# Editing a minibinder against a *Sulfodiicoccus* CRISPR-associated protein

One lysine on this target offers a binder two kinds of chemistry: a hydrocarbon stem to lean against and a positive tip to pair with. It belongs to a CRISPR-associated protein from *Sulfodiicoccus acidiphilus*, possibly just one domain of it, and our starting minibinder of 77 residues uses both.

Target sequence: MESLVNLRRGTYASLGVNQPVKIDEIYVVRTRGEEVERAFRILRALLLCCVKESPPLRDVPLDLNDVDSPEDYAKFRGAVLKLVSPGDYVDVTGGRKVMSVAAAVVARERGAHVLTTLISTKEYARVTEEARKLNENSLDLSAGCSKDTSLCSLLSPQAVTVLLH

Starting binder: LIDKILERFRKVDPIDTMIMLYDLDPETIRELKKYIEKNEDNDYYDPKIIAILRLFLNNDDDDDDDNGYYIIILKKR

This is the structural model for those sequences.
Amino acid sequence: MESLVNLRRGTYASLGVNQPVKIDEIYVVRTRGEEVERAFRILRALLLCCVKESPPLRDVPLDLNDVDSPEDYAKFRGAVLKLVSPGDYVDVTGGRKVMSVAAAVVARERGAHVLTTLISTKEYARVTEEARKLNENSLDLSAGCSKDTSLCSLLSPQAVTVLLH
Amino acid sequence: LIDKILERFRKVDPIDTMIMLYDLDPETIRELKKYIEKNEDNDYYDPKIIAILRLFLNNDDDDDDDNGYYIIILKKR
Repeated sequence: MESLVNLRRGTYASLGVNQPVKIDEIYVVRTRGEEVERAFRILRALLLCCVKESPPLRDVPLDLNDVDSPEDYAKFRGAVLKLVSPGDYVDVTGGRKVMSVAAAVVARERGAHVLTTLISTKEYARVTEEARKLNENSLDLSAGCSKDTSLCSLLSPQAVTVLLH
Repeated sequence: LIDKILERFRKVDPIDTMIMLYDLDPETIRELKKYIEKNEDNDYYDPKIIAILRLFLNNDDDDDDDNGYYIIILKKR
């Protein structure tokens, strides 16, 4: 989610003039698994509770545990290809190598941008530990946003978003 | 050898850098990682290359069974 904040504020590293970018919709294309499902719930909570005027968030869980075979690759690439349009931004931070490469290549083919977000090792450790400690009730949004004070601290103000393409 | 690889990375599109890194053998990856750690004193100035190296070298060292993976698509307009 730091990439969304940095794009909207124009605070990203690129060659040339940085302009704020309006994002209208967010898709999360993911493998299945308990940890990635929890990561998605955290992203959703952050977006809804910590980001002003957040765009709609769409979950796209693929029927894959990992991307290890030619069939897995084709499924993942096909899903990304259906969703990417010219001018979009593809964030590859959360992908394993093969997923990041596939998504980046699709972005280049479709005229979209590629970005990733960096944080310091110290900040990564803090965010990882705080995310691990989050109360599961903080992620249940049926009654609205939790008052859990640690949720919004997961959005690192130190994050650097780098535009790769 | 490593110097040649890094110089090639500066000449190509960042997406091609990602492809090249993905195709490198594990021994070369290990040498590249050692080189980057040894040269923390800012010999390397391109933030795109640094970001790609961090993305690929850190992710490749994790156990592949205990984390799920995701790609985020930010739709413009």

That lysine is the target's Lys97. The binder's second and fourth helices meet the surface around it, while the binder's C-terminal strand pairs with target strands through backbone hydrogen bonds.

All structures here are computed, and every change in binding comes from a structure prediction model's assessment of the interface, with nothing measured. Each design edits the current lead, meaning the best binder so far. Edited residues are always the binder's, and the residues they touch are the target's.

## I15E/D64Q/Y70F

Ile15, in the second helix, rests against Ala104, Val105, Arg108, Val114 and His165. Asp64 has no lasting contact. Tyr70, in the strand, lies against Val28, Arg30, Leu43 and Gly94.

Together, these edits are predicted to diminish binding, so the starting binder stays the lead.

Glu15 forms a salt bridge with Arg108 but keeps only Val105 of its other partners, and the binder's Asp16 loses its own bridge to that arginine. Phe70 adds Val36, Ala39 and Phe40, while Gln64 remains unengaged. Putting a charge on a largely nonpolar patch is the likeliest cost, though the edits are not separated.

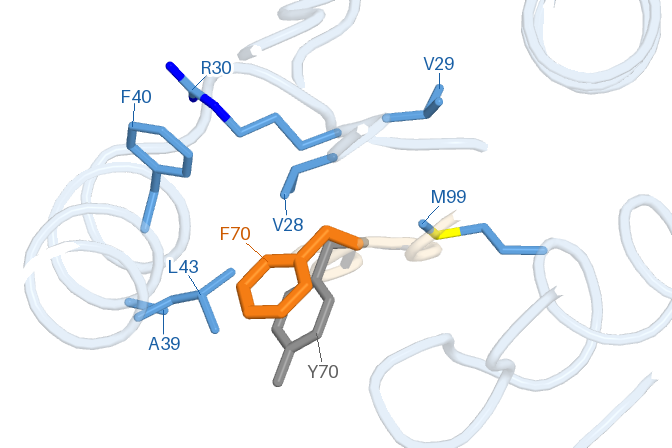
Y70F near the target's Val28, Arg30, Phe40 and Leu43, with the old side chain in gray, the new one in orange and target residues in blue. In every panel, a dashed line is a polar contact in that particular model; the text counts only contacts that most of the models share.

## I52V/I71V/L74S

Ile52, in the fourth helix, touches Leu164. Along the strand, Ile71 sits among Phe76, Val92, Met99 and Ala103, and Leu74 meets Ile23, Ile26 and Tyr89.

Predicted binding is essentially unchanged, and the edits are not kept.

Val52 still reaches Leu164, but Val71 lets go of Val92 and Met99, and Ser74 packs only against Ile23. Both strand residues retain their backbone hydrogen bonds, which may be why smaller side chains are tolerated.

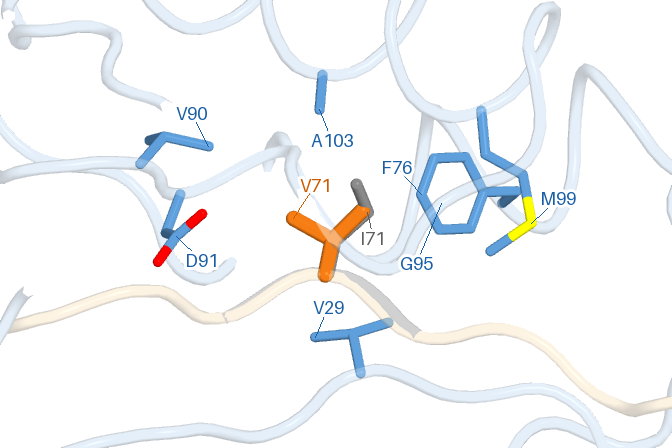
I71V among the target's Val29, Phe76, Met99 and Ala103.

## P14N/N59Q/Y69P

Pro14 leans on Leu164, and Asn59, in the fourth helix, hydrogen-bonds to the backbone of Gly95. Tyr69, just before the strand, makes backbone bonds with Thr31 and covers Gly95, Arg96 and Met99.

This combination is predicted to boost binding and becomes the current lead.

Gln59 now bonds to the backbones of Val92, Gly95 and Lys97, and to Ser100. Its extra methylene plausibly carries the amide far enough to satisfy this loop's polar groups. Asn14 adds a bond to the Leu164 backbone, while Pro69 preserves the packing but gives up Thr31. Any of the three could contribute.

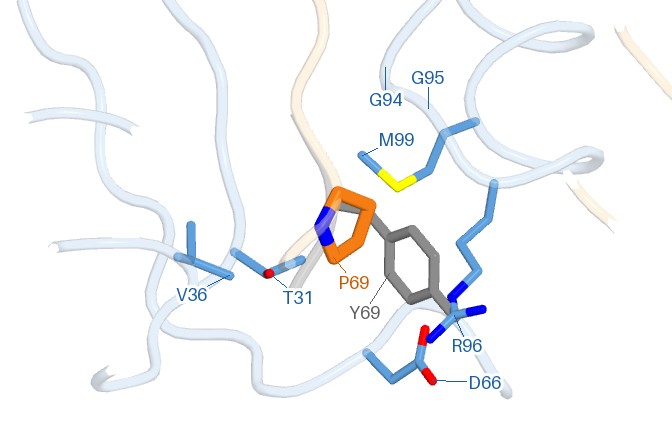
Y69P beside the target's Thr31, Gly95, Arg96 and Met99.

## N67K

Asn67, in the loop leading to the strand, only grazes Glu35 and Tyr124.

The model predicts about the same binding with lysine, so asparagine stays.

Lys67 merely brushes Ala39 and Tyr124. The binder's Asp66 no longer sits close to the like-charged Glu35, but the lysine finds no salt bridge, which may explain the lack of effect.

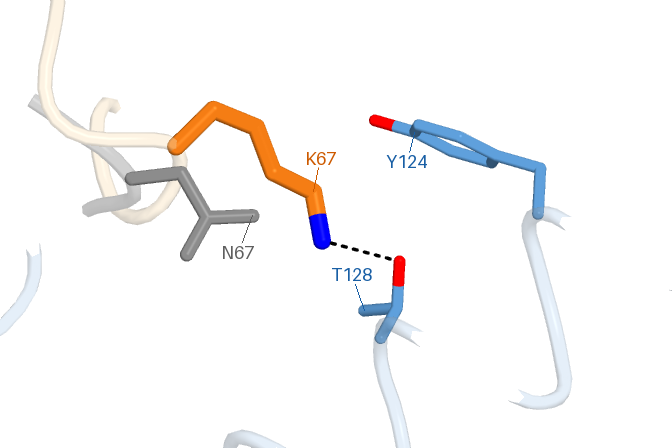
N67K near the target's Tyr124 and Thr128.

## I15V

Ile15 still occupies the patch formed by Ala104, Val105, Arg108, Val114 and His165. Valine shortens it by one carbon.

On its own, this edit is predicted to boost binding, and it joins the current lead.

Val15 keeps all those partners except Val114, and the binder's Ile73 slips away from Val80. No new contact explains the gain. Perhaps a compact, branched side chain lets the helix settle more comfortably while still covering the patch.

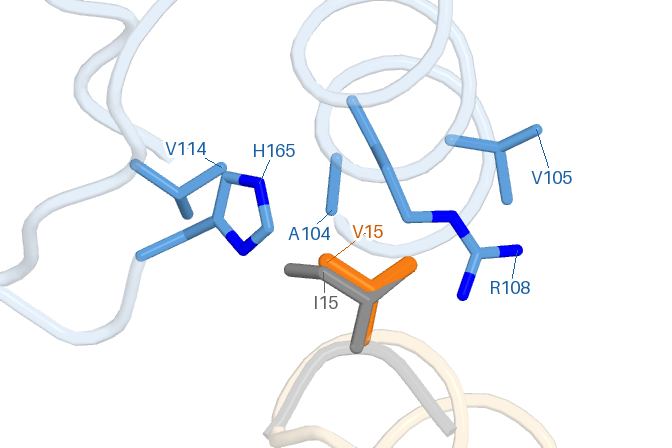
I15V against the target's Ala104, Val105, Arg108, Val114 and His165.

## I29H/R54K/I71V

Ile29, in the third helix, is only just in reach of Lys97. Arg54, in the fourth, lies on Leu118 and bonds to the Ile119 backbone. Ile71 sits among Phe76, Val92, Met99 and Ala103.

The trio is predicted to diminish binding and is set aside.

His29 remains peripheral, Lys54 loses the Ile119 bond, and Val71 loses Val92. A backbone bond from the binder's Leu24 to Lys97 also disappears. Since I71V appeared earlier in a neutral design, suspicion leans toward the other edits, particularly the loss of arginine's long hydrogen-bonding reach.

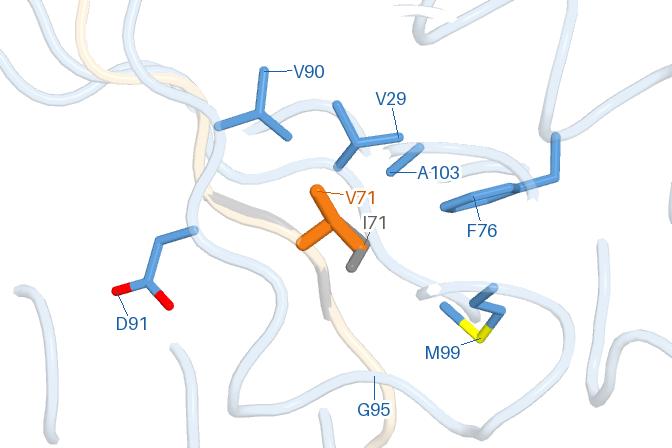
I71V with the target's Val29, Phe76, Val90, Met99 and Ala103 around it.

## N58Q/D63A/K76V

In the fourth helix, Asn58 skims Leu118 and Asp63 has no consistent partner. Lys76, past the strand, touches Val21 and bonds to Asp88 through its backbone.

A boost in binding is predicted, and all three edits enter the current lead.

Gln58 reaches Tyr124, and Ala63 settles against Arg96. Val76 keeps the Asp88 bond while trading Val21 for Gly87 and Tyr89. Elsewhere, the binder's Leu55 gains Thr116 and its Gln59 bonds to the Thr93 backbone. The helix may sit more snugly, helped by alanine's helical preference and one less charge in an acidic stretch, but the credit cannot be divided.

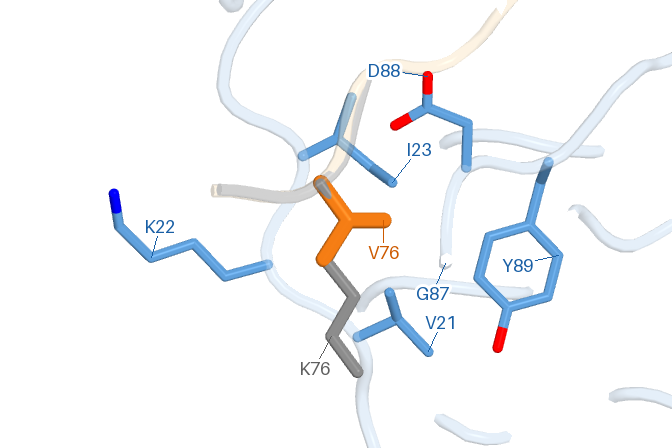
K76V near the target's Val21, Gly87, Asp88 and Tyr89.

## P47I

Pro47, in the fourth helix, has no sustained contact with the target.

Replacing it is predicted to diminish binding sharply, so proline stays.

Ile47 does reach Val162. However, the binder's Tyr22 and Leu24 lose their backbone bonds to Lys97, and its Leu55 leaves Thr116. Proline's rigid ring may help position the helix, or isoleucine's bulk may nudge it aside. A residue can matter without touching the target.

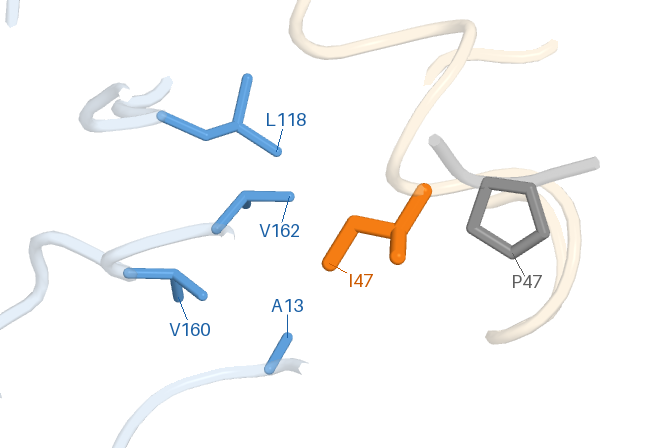
P47I near the target's Leu118, Val160 and Val162.

## Y22S/L55T/R77N

Tyr22, in the second helix, covers Val98 and Val101 and makes a backbone bond to Lys97. Leu55 lies against Val92, Thr93 and Thr116. The terminal Arg77 bonds to Asp24 through its backbone.

Predicted binding holds roughly steady, leaving the current lead in place.

Ser22 retains only glancing contacts, Thr55 swaps packing for a hydrogen bond to Thr116, and Asn77 keeps its bond while resting against Asp24. The binder's Lys48 also engages Leu163 and Leu164. These gains may offset the lost packing.

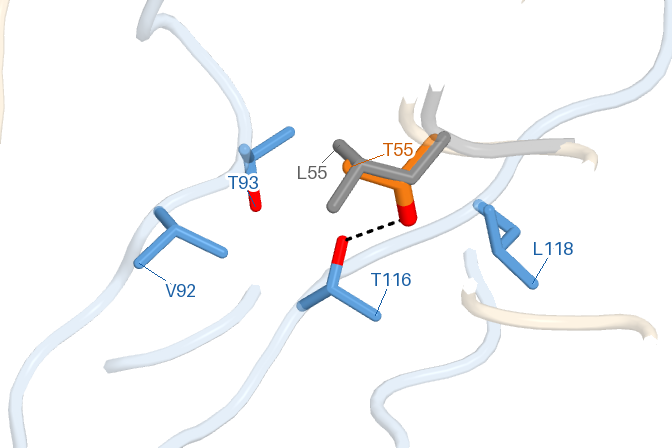
L55T beside the target's Val92, Thr93, Thr116 and Leu118.

## R54F/F56Y/D61S

These edits all fall in the fourth helix. Arg54 holds Leu118 and the Ile119 backbone, Phe56 leans on Lys97, and Asp61 has no regular partner.

The design is predicted to diminish binding substantially and is dropped.

Phe54 and Ser61 make no stable contacts, while Tyr56 stays on Lys97. The binder's Tyr22 and Leu24 lose their bonds to that lysine, and its Gln58 leaves Tyr124. As with lysine at position 54, losing the Ile119 bond may hurt, although the new hydroxyl at 56 is also a suspect.

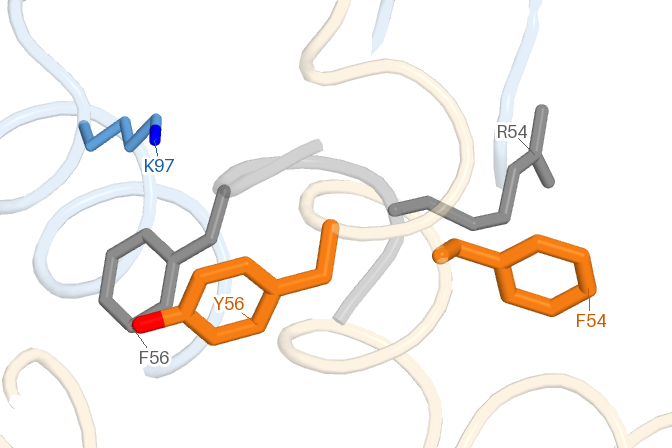
F56Y and R54F with the target's Lys97, the old binder overlaid on the new pose.

## I29G/A63G/R77M

Ile29 lightly brushes Lys97, Ala63 rests on Arg96, and Arg77 makes its backbone bond to Asp24.

Here the edits are predicted to diminish binding, and none is carried forward.

Neither glycine holds a contact, while Met77 keeps the bond and adds packing against Asp24. The binder's Tyr22 and Leu24 again lose their Lys97 bonds. Both glycines fall in helices, where their flexibility could loosen the binder's shape.

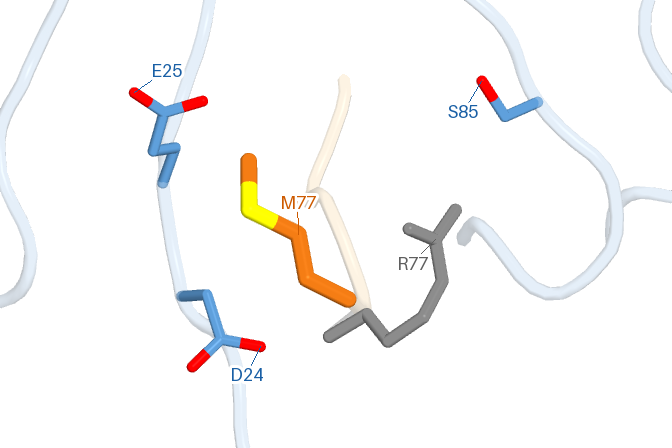
R77M near the target's Asp24, Glu25 and Ser85.

## F56Y/Q58E/D65S

Phe56 lies against Lys97, Gln58 against Tyr124, and Asp65 at the very edge of that tyrosine.

Binding is predicted to diminish steeply, so the current lead stands.

Tyr56 still meets Lys97, but Glu58 abandons Tyr124 and scarcely reaches Ile119. Ser65 only skims the target's Asp66 and Arg96. Both designs containing F56Y fare poorly and lose the same backbone bonds to Lys97, hinting that the hydroxyl disturbs this region. Neither isolates it, and Glu58 adds charge to an already acidic helix.

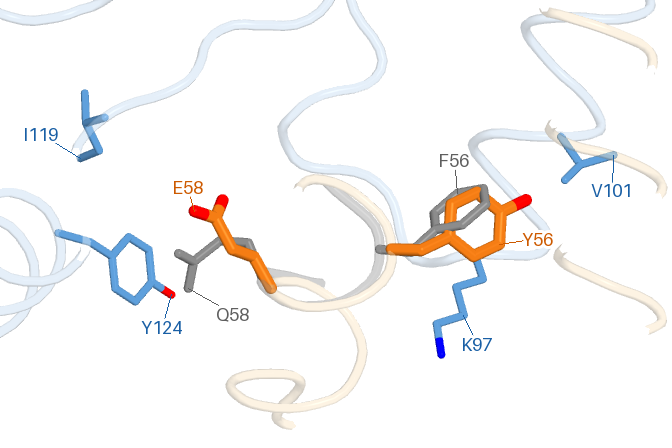
F56Y and Q58E with the target's Lys97, Val101, Ile119 and Tyr124.

## N67Y/Y70W/I73W

Asn67 now bonds to Arg96 and Tyr124. Tyr70 packs against Val28, Arg30, Ala39, Leu43 and Gly94, and pairs its backbone with Gly94 and Gly95. Ile73 touches Val80, Leu83 and Val84.

These larger side chains are predicted to diminish binding greatly and are discarded.

Tyr67 forfeits asparagine's bonds. Trp70 keeps most of the packing but loses the backbone pairing, while Trp73 leaves Val80 and spreads toward Tyr27, Asp88 and Val90. The added bulk probably pushes the start of the strand out of place.

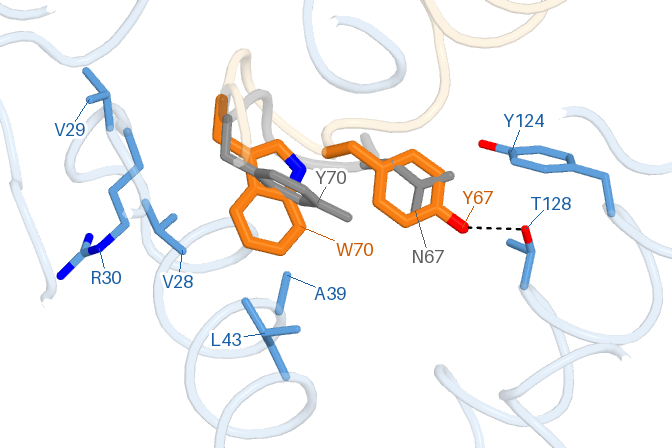
Y70W and N67Y with the target's Val28, Arg30, Ala39, Leu43 and Tyr124.

## V15G

Val15 nestles against Ala104, Val105, Arg108 and His165. Glycine removes the side chain entirely.

This single edit is predicted to diminish binding severely, so valine remains.

The model cannot place the variant with confidence, leaving no reliable contacts to read. Glycine probably uncovers the patch and weakens the helix. Alongside the isoleucine and glutamate results, this suggests a preference for a modest nonpolar side chain.

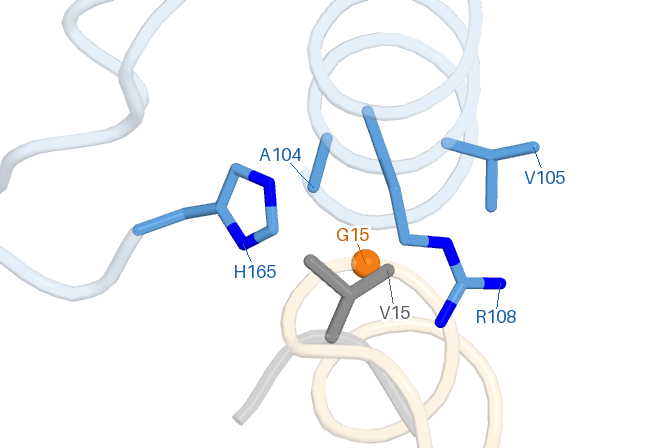
V15G overlaid on the earlier design's pose, beside the target's Ala104, Val105, Arg108 and His165.

## I73L

Ile73 pairs its backbone with Tyr27 and touches Val80, Leu83 and Val84.

Leucine makes little difference to predicted binding and is not adopted.

Leu73 keeps the backbone pairing, Leu83 and Val84, and exchanges Val80 for Tyr27, Val29 and Val90. This pocket seems to accept either branching pattern at the same size.

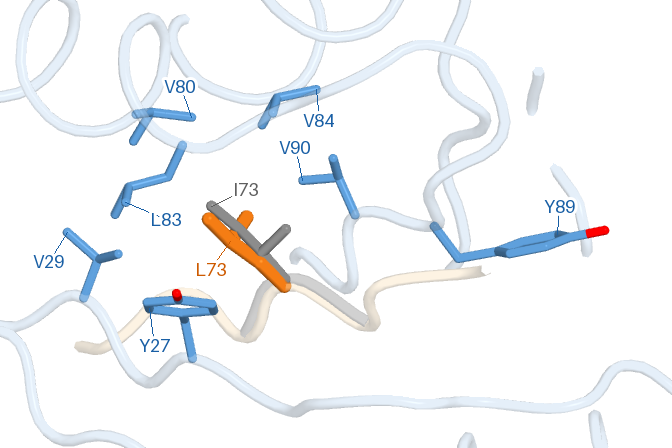
I73L among the target's Tyr27, Val29, Val80, Leu83, Val84 and Val90.

## What this target wants

The best design combines P14N/N59Q/Y69P, I15V and N58Q/D63A/K76V. It is predicted to bind far better than the starting binder, with a confidently modelled interface.

Final binder: LIDKILERFRKVDNVDTMIMLYDLDPETIRELKKYIEKNEDNDYYDPKIIAILRLFLQQDDDADDDNGPYIIILKVR

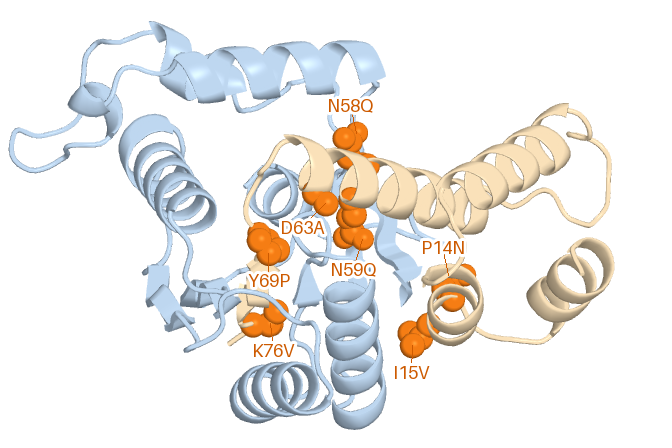
The final complex, with the target in pale blue, the binder in pale orange and side chains that differ from the start as orange spheres.

The predictions favor a compact nonpolar residue at binder position 15, with valine the best tried. Beside it, the binder's Asp13 and Asp16 pair with the target's Arg108.

In the fourth helix, they favor keeping Pro47 and, less certainly, Arg54 and Phe56. Gln59 supplies a long amide for the target backbone between Val92 and Lys97, and Asp60 complements that lysine's charge. Gln58 and Ala63 add packing, though they, like Gln59, were only tested alongside other edits.

The binder's strand carries the rest through backbone pairing from Tyr70 to Lys75, with aliphatic side chains at 71 and 73 filling nonpolar pockets. Positions 22, 52, 55, 74 and 77 appear more forgiving.

The predictions argue against glycine at 15 and isoleucine at 47. More tentatively, they discourage a charge at 15, glycines in the other helices, tyrosine at 56, and extra aromatic bulk in and just before the strand.